Scientist: The surface this nanobody covers is a patch of loops and helices, rich in prolines and other nonpolar residues, on a bacterial thioredoxin-like fold domain-containing protein.

The target sequence is: MEIRVLGPGCPPCDMLMQRTMAVLSELGIRADIRHVTDIAAIADYGVVSTPALIIDGVVKSVGSVPSPDRIAGWLDEATRERGEGED

The starting nanobody is: QVQLQESGGGLVQAGGSLRLSCAASGRTFSIYKAGWFRQAPGKEREFVAAISWSSGSTNYADSVKGRFTISRDNAKNTVYLQMNSLKPEDTAVYYCAALYQHGGRGALLYWGQGTQVTVSS

Backbone model:
């Protein structure tokens, strides 16, 4: 599972990064999570609002810090799509 | 809310120089990062140079290293691109972009409308 948090290192961007890691740990999900701060990389994703949360290349949220419950829902969905949580 | 305006483009002979400017208008916000991108006809927009506002750290595309210099003026909220040793391959529309602080919510990415640079042989 690939996770990217987009943003220039602002406080909400750091909050989203930490919150996502906490939910990953709580659910026992292994993921490659990185904070993308480079303006060229952020532009390539096509988003204009940060922080942004990207899971397996799909934009899940822009311009806010989602609740832990919302992040957990997206992570569970991603595990089902990979077949890890199926059945 | 923030508007970015590029200037300084034009026609120049190969080996020549141009200096692009990008000034922000509208409500003044703190800049996190700014950069220059370019798009030649029939090609995708490509990265040219970026600057981190707080540290002043710069990053360049390999194709422009040693020839182009990005800089900033904090007092004027202005970003510059000094382009030296220009080549016909540098012909493109040049766009500035900036990530601005947006209250306590994060940053917004703003784009200018572009300025044409044409390098003739």
């Amino acid at each position: 599972m690939e996770i990217r948090v987009l943003g220039p290192g602002c406080p909400p961007c750091d909050m989203l990064m930490q919150r996502t890691m906490a939910v990953l740990s709580e659910l026992g999900i292994r993921a490659d999570i990185r904070h993308v701060t480079d303006i060229a990389a952020i532009a390539d994703y096509g988003v204009v609002s940060t922080p942004a949360l990207i899971i397996d290349g799909v934009v899940k949220s822009v311009g806010s810090v989602p609740s832990p419950d919302r992040i957990a829902g997206w992570l569970d969905e991603a595990t089902r799509e990979r077949g890890e949580g199926e059945d | 809310q923030v508007q970015l305006q590029e200037s300084g483009g034009g026609l120049v002979q190969a080996g020549g120089s141009l200096r692009l400017s990008c000034a922000a208008s509208g409500r003044t916000f703190s800049i996190y990062k700014a950069g220059w991108f370019r798009q030649a006809p029939g090609k995708e927009r490509e990265f040219v140079a970026a600057i981190s506002w707080s540290s002043g750290s710069t990053n360049y595309a390999d194709s422009v290293k040693g020839r182009f210099t990005i800089s900033r003026d904090n007092a004027k909220n202005t970003v510059y691109l000094q382009m030296n040793s220009l080549k016909p391959e540098d012909t493109a529309v040049y766009y500035c972009a900036a990530l601005y602080q947006h209250g306590g919510r994060g940053a917004l990415l703003y784009w200018g409308q572009g300025t044409q640079v044409t390098v003739s042989s």

How do they meet, numbering each chain sequentially rather than by an antibody scheme?

Colleague: The binder's CDR3 makes backbone hydrogen bonds from Ala107 and Leu109 to target Thr50 and Val48. CDR1 lies against target Pro8, while framework Phe37, Phe47 and Trp111 cover target Ala40 and Ala43. All the structures and outcomes here are model predictions, untested by experiment.

Scientist: Is the K33E/L108N mutant a stronger or weaker binder than the start?

Colleague: Neither, it is predicted to be about on par, so the start remains the incumbent. In CDR1, Lys33 rests on target Pro8 and Thr37, whereas Glu33 meets target Ile39 and hydrogen-bonds to its backbone. In CDR3, Asn108 replaces leucine's packing against target Ser49 with a hydrogen bond.

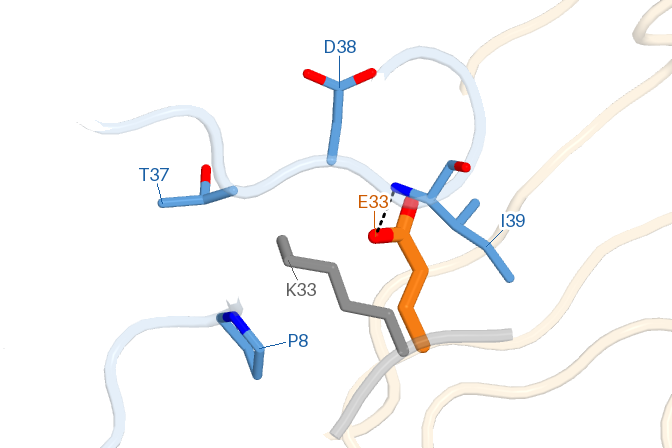
K33E beside target Pro8, Thr37 and Ile39, with the old side chain gray, the new one orange and the target blue. These views use one predicted model apiece and draw its polar contacts as dashes; the text follows the consensus of the predictions, so the two can differ.

Scientist: Does binding rise after Y32V/A97D/G104R/L108F?

Colleague: No, predicted binding falls steeply, and no reliable complex emerges. The binder loses the Tyr32 ring that covers target Pro8 and Cys10, and Asp97 brings charge near target Ile39. Either could hurt, but neither is isolated.

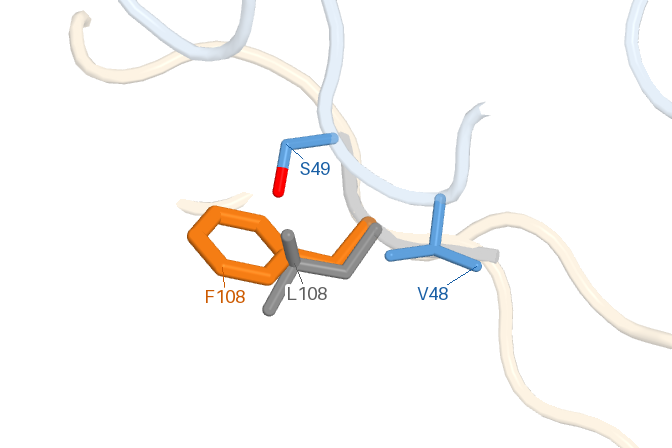
L108F overlaid on the earlier pose, beside target Val48 and Ser49.

Scientist: Does A34F/L99D leave binding intact?

Colleague: No, it is expected to impair binding severely, leaving the pose uncertain. In the incumbent, CDR3's Leu99 sits against target Ile39 and CDR1's Ala34 grazes it. That greasy spot may reject a carboxylate, a bulky ring or both.

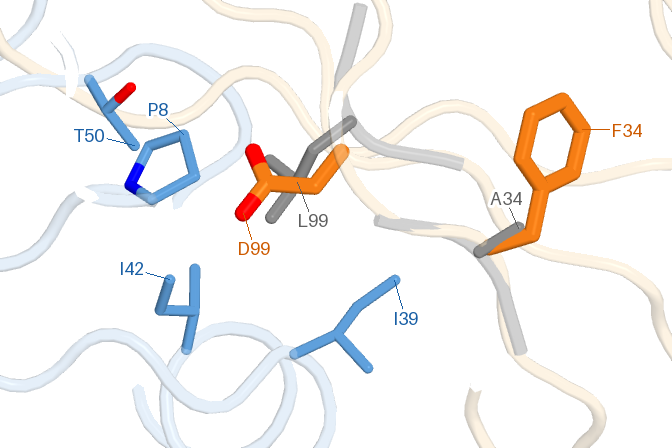
L99D and A34F overlaid on the earlier pose, near target Pro8, Ile39 and Ile42.

Scientist: Is F29L/G104S/R105G/L108N a stronger binder than the incumbent?

Colleague: Yes, it is predicted to be stronger and becomes the incumbent. Asn108 again hydrogen-bonds to target Ser49, an amide suiting a hydroxyl. Gly105 skims target Cys10, Pro11 and Pro12, replacing an arginine with only glancing contacts. Binder residue 104 still grazes target Pro12, and residue 29 has no lasting contact. No single mutation can take the credit.

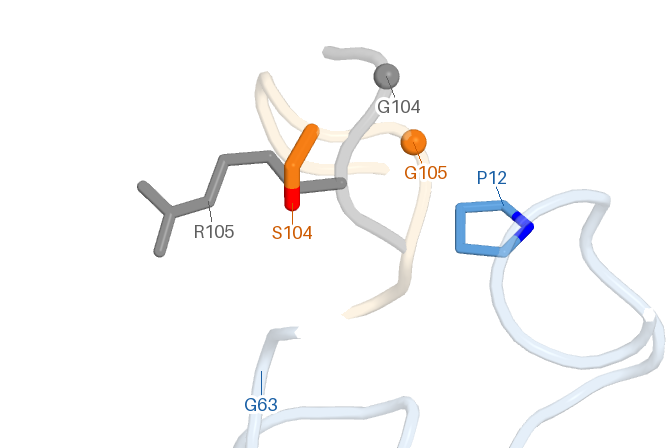
R105G and G104S near target Pro12 and Gly63.

Scientist: Is G105W likely to harm binding?

Colleague: Yes, it is predicted to be harmful. Despite its size, the tryptophan only brushes target Pro12, Thr50 and Pro51. Perhaps this stretch of CDR3 needs the backbone freedom of glycine.

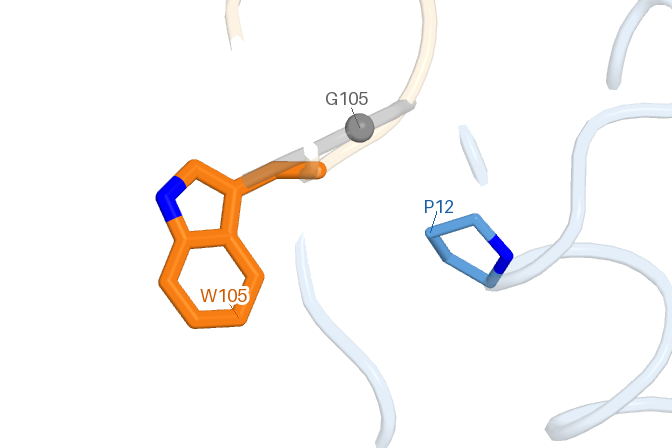
G105W beside target Pro12.

Scientist: Is Y32A/S104L/G105E/G106K stronger or weaker than the incumbent?

Colleague: Much weaker, by prediction. Ala32 keeps target Pro8 but loses Cys10, and binder Lys33 loses the hydrogen bond it makes to target Thr37's backbone in the incumbent. The larger CDR3 side chains make only faint contacts, apparently too little to compensate.

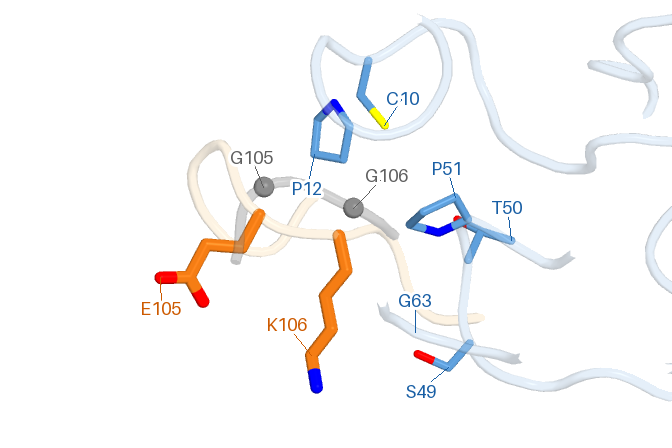
G106K and G105E near target Pro12, Ser49, Thr50 and Pro51.

Scientist: Does binding rise after S104Y/G105A/G106L/A107L?

Colleague: No, computed binding drops sharply, with no dependable pose. The incumbent's Ala107 nestles against target Pro8 while its backbone bonds to target Thr50. Enlarging four consecutive residues may prevent that close approach.

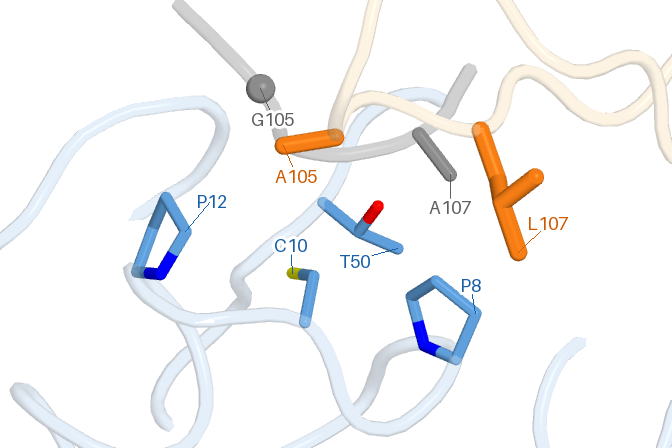
A107L and G105A with target Pro8, Cys10, Pro12 and Thr50.

Scientist: Does N59K leave binding intact?

Colleague: Yes, predicted binding is essentially untouched, and the incumbent stays. In CDR2, Asn59 hardly reaches target Asp38, while Lys59 forms a salt bridge with it. The cost of stripping water from the charges may cancel their attraction.

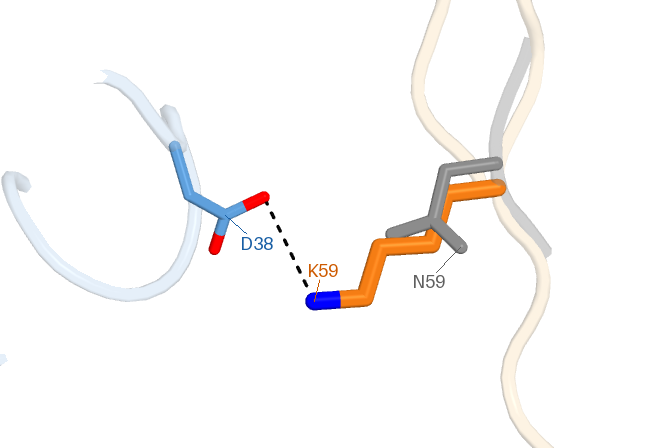
N59K beside target Asp38.

Scientist: Is G35F/N59K/H102L/G105Y a stronger binder than the incumbent?

Colleague: No, it is modelled as far weaker and cannot be placed reliably. N59K is neutral alone, which points toward the others. CDR1's Gly35 lies near target Ile39, where a ring may not fit, and CDR3 also loses Gly105.

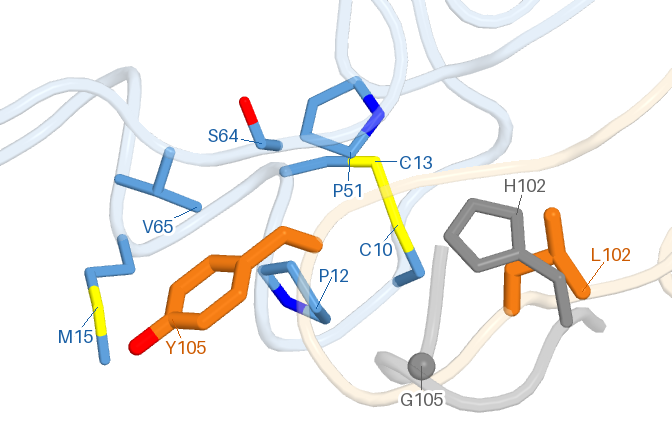
G105Y and H102L overlaid on the earlier pose, near target Pro12, Pro51 and Ser64.

Scientist: Is G105A/N108E likely to be harmful?

Colleague: Yes, weaker binding is expected. Glu108 merely skirts target Val48 and Ser49, losing asparagine's hydrogen bond, and Ala105 retains only a light touch on target Pro12. Either change could contribute.

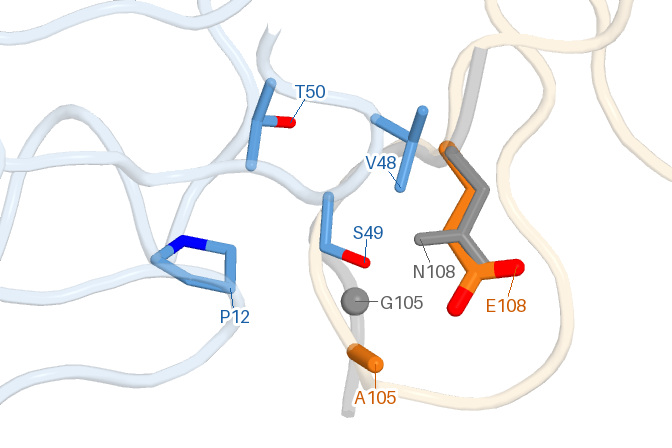
N108E and G105A with target Pro12, Val48 and Ser49.

Scientist: Does Y32F/K33R/G106S/L109I make a stronger or weaker binder?

Colleague: A far weaker one in the predictions, without a trustworthy pose. The mutations look conservative, but Tyr32 and Lys33 both cover target Pro8, and Leu109 fits against target Ile39, Ala43 and Val48. Exact shape may matter at such positions.

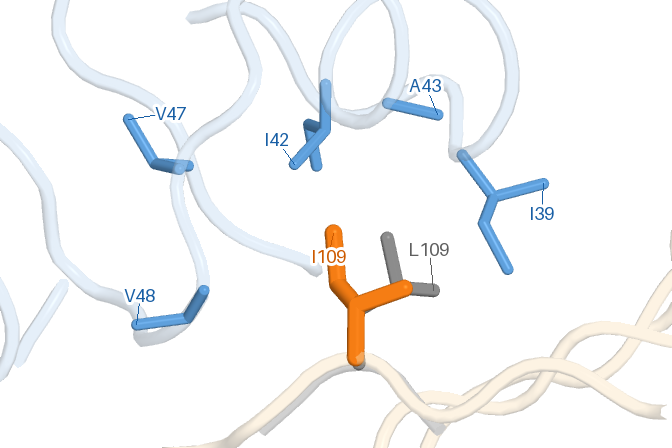
L109I among target Ile39, Ala43 and Val48.

Scientist: Does binding rise after G105Y alone?

Colleague: No, it is predicted to fall. Tyrosine settles against target Ser64 in place of glycine's light contacts around target Pro12. As with tryptophan, an added ring seems not to repay the loss of glycine.

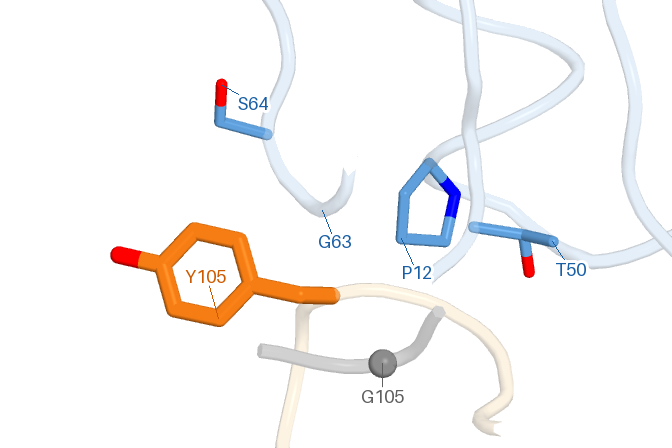
G105Y near target Pro12, Gly63 and Ser64.

Scientist: Does S30G/H102T leave binding intact?

Colleague: Yes, and it improves predicted binding, making this the incumbent. Neither position, in CDR1 and CDR3 respectively, holds a steady contact before or after. Binder Asn108 now packs against target Ser49 as well as bonding to it, so an indirect loop adjustment is possible.

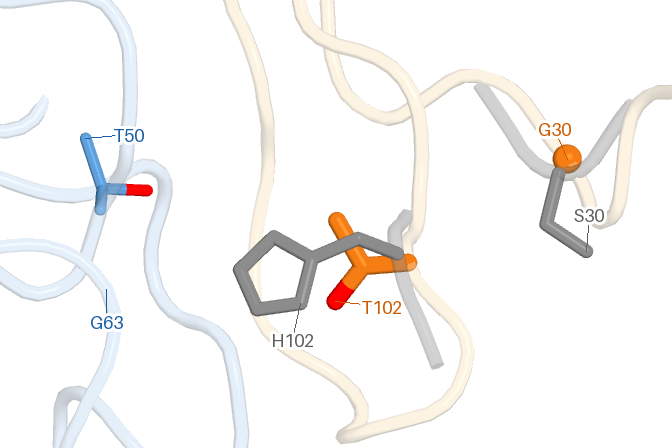
H102T and S30G, with target Thr50 and Gly63.

Scientist: Is G105I/N108H a stronger binder than that incumbent?

Colleague: No, it is computed to be much weaker. Ile105 presses on target Pro12, and His108 keeps a hydrogen bond to target Ser49 while adding Val48. However, binder Leu99 loses target Pro8, suggesting that local gains come with a shift elsewhere in CDR3.

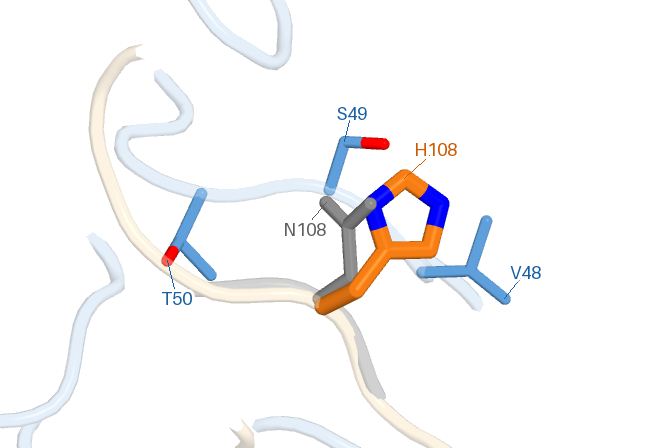
N108H beside target Val48, Ser49 and Thr50.

Scientist: Is Y100V likely to harm binding?

Colleague: No, it is predicted to help, and this mutant becomes the incumbent. Neither tyrosine nor valine at this CDR3 position consistently touches the target, so the contacts don't explain the gain.

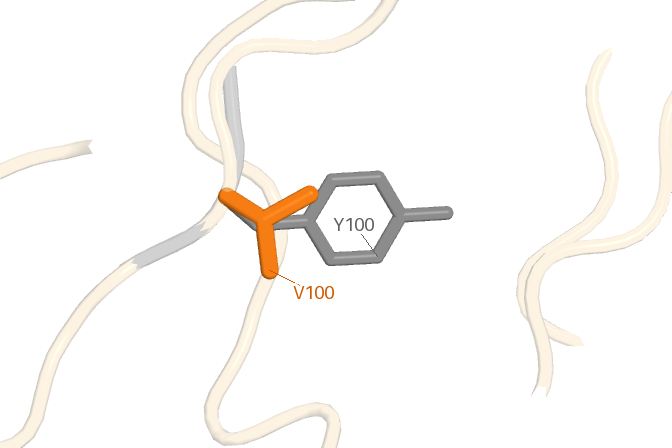
Y100V, with no target residue close enough to draw.

Scientist: Is L99N/S104G/G105T/L109I stronger or weaker?

Colleague: Far weaker by prediction, with no settled pose. The incumbent's Leu99 and Leu109 both lean on target Ile39. Making one polar and rebranching the other could disrupt that cluster, though Gly105 is lost too.

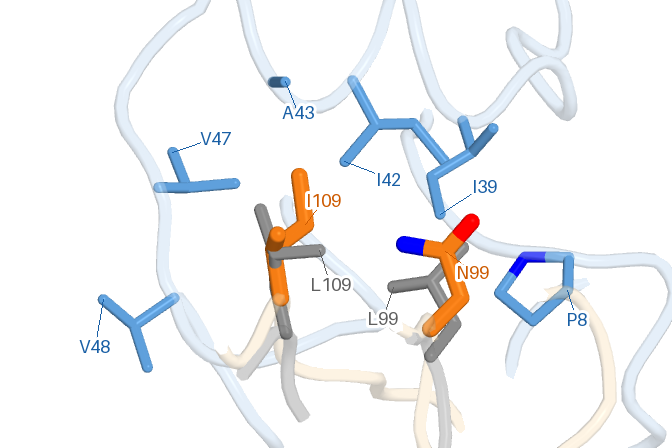
L109I and L99N overlaid on the earlier pose, near target Pro8, Ile39 and Val48.

Scientist: Does binding rise after A98R/G105P/G106D/L109Q?

Colleague: No, modelled binding falls heavily, and the complex is poorly defined. Glutamine puts a polar group where Leu109 meets nonpolar target residues, Arg98 adds bulk and charge near target Ile39, and two loop glycines disappear. Their effects can't be separated.

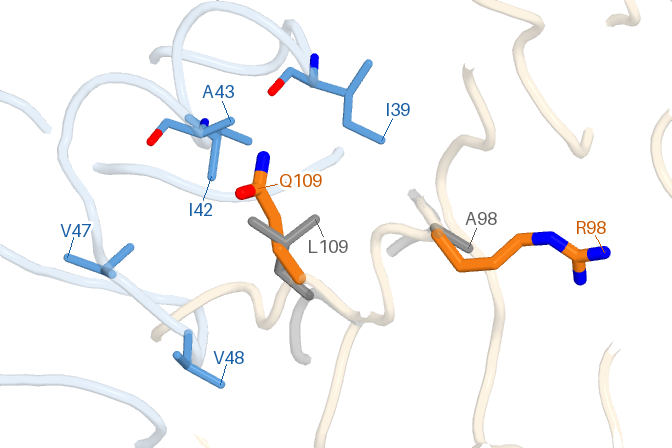
L109Q and A98R overlaid on the earlier pose, near target Ile39, Ala43 and Val48.

Scientist: Does A34I/G106N leave binding intact?

Colleague: No, it impairs predicted binding. Ile34, like alanine, only grazes target Ile39. Asn106 turns glycine's faint contacts with target Pro12, Thr50 and Pro51 into packing and hydrogen-bonds to target Gly63's backbone. Those added contacts don't explain the loss; strain at either mutated site might.

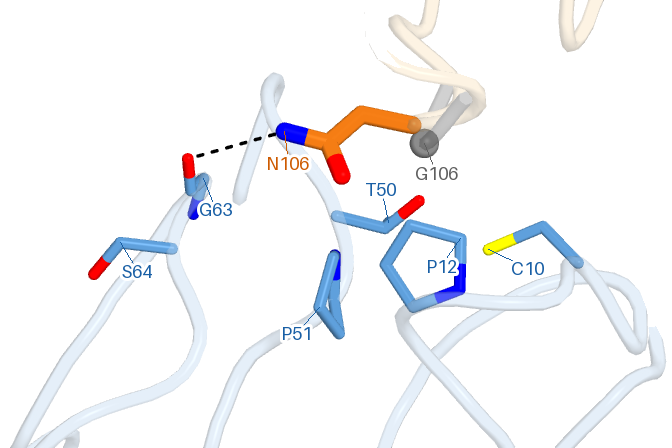
G106N among target Pro12, Thr50, Pro51 and Gly63.

Scientist: Which design is best overall?

Colleague: The one carrying F29L/S30G/Y100V/H102T/G104S/R105G/L108N, which has a confidently modelled interface and is predicted to bind far better than the start.

Its sequence is: QVQLQESGGGLVQAGGSLRLSCAASGRTLGIYKAGWFRQAPGKEREFVAAISWSSGSTNYADSVKGRFTISRDNAKNTVYLQMNSLKPEDTAVYYCAALVQTGSGGANLYWGQGTQVTVSS

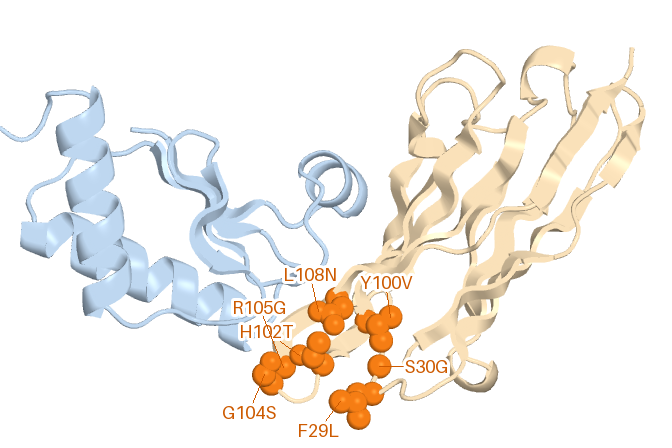
The whole final complex, with the target pale blue, the binder pale orange and side chains that differ from the start as orange spheres.

Scientist: So what does this target want from a binder?

Colleague: The predictions favor nonpolar cover for target Ile39, Ala40 and Ala43, supplied by binder Leu99, Leu109 and the framework aromatics Phe37, Phe47 and Trp111. They favor keeping Tyr32 and Lys33 over target Pro8, and the backbone bonds from a small Ala107 and from Leu109 to target Thr50 and Val48. Between those two, Asn108 offers target Ser49 a neutral polar partner. Most of these preferences are inferred from contacts and combined mutations.

Single mutations support glycine over aromatics at binder position 105 and valine over tyrosine at 100, which, like the Gly30 and Thr102 pair, helps from outside the interface. The predictions argue against enlarging binder residues 105 to 107, bringing charge or polarity to the leucine positions around target Ile39, or assuming that an extra contact means a better design.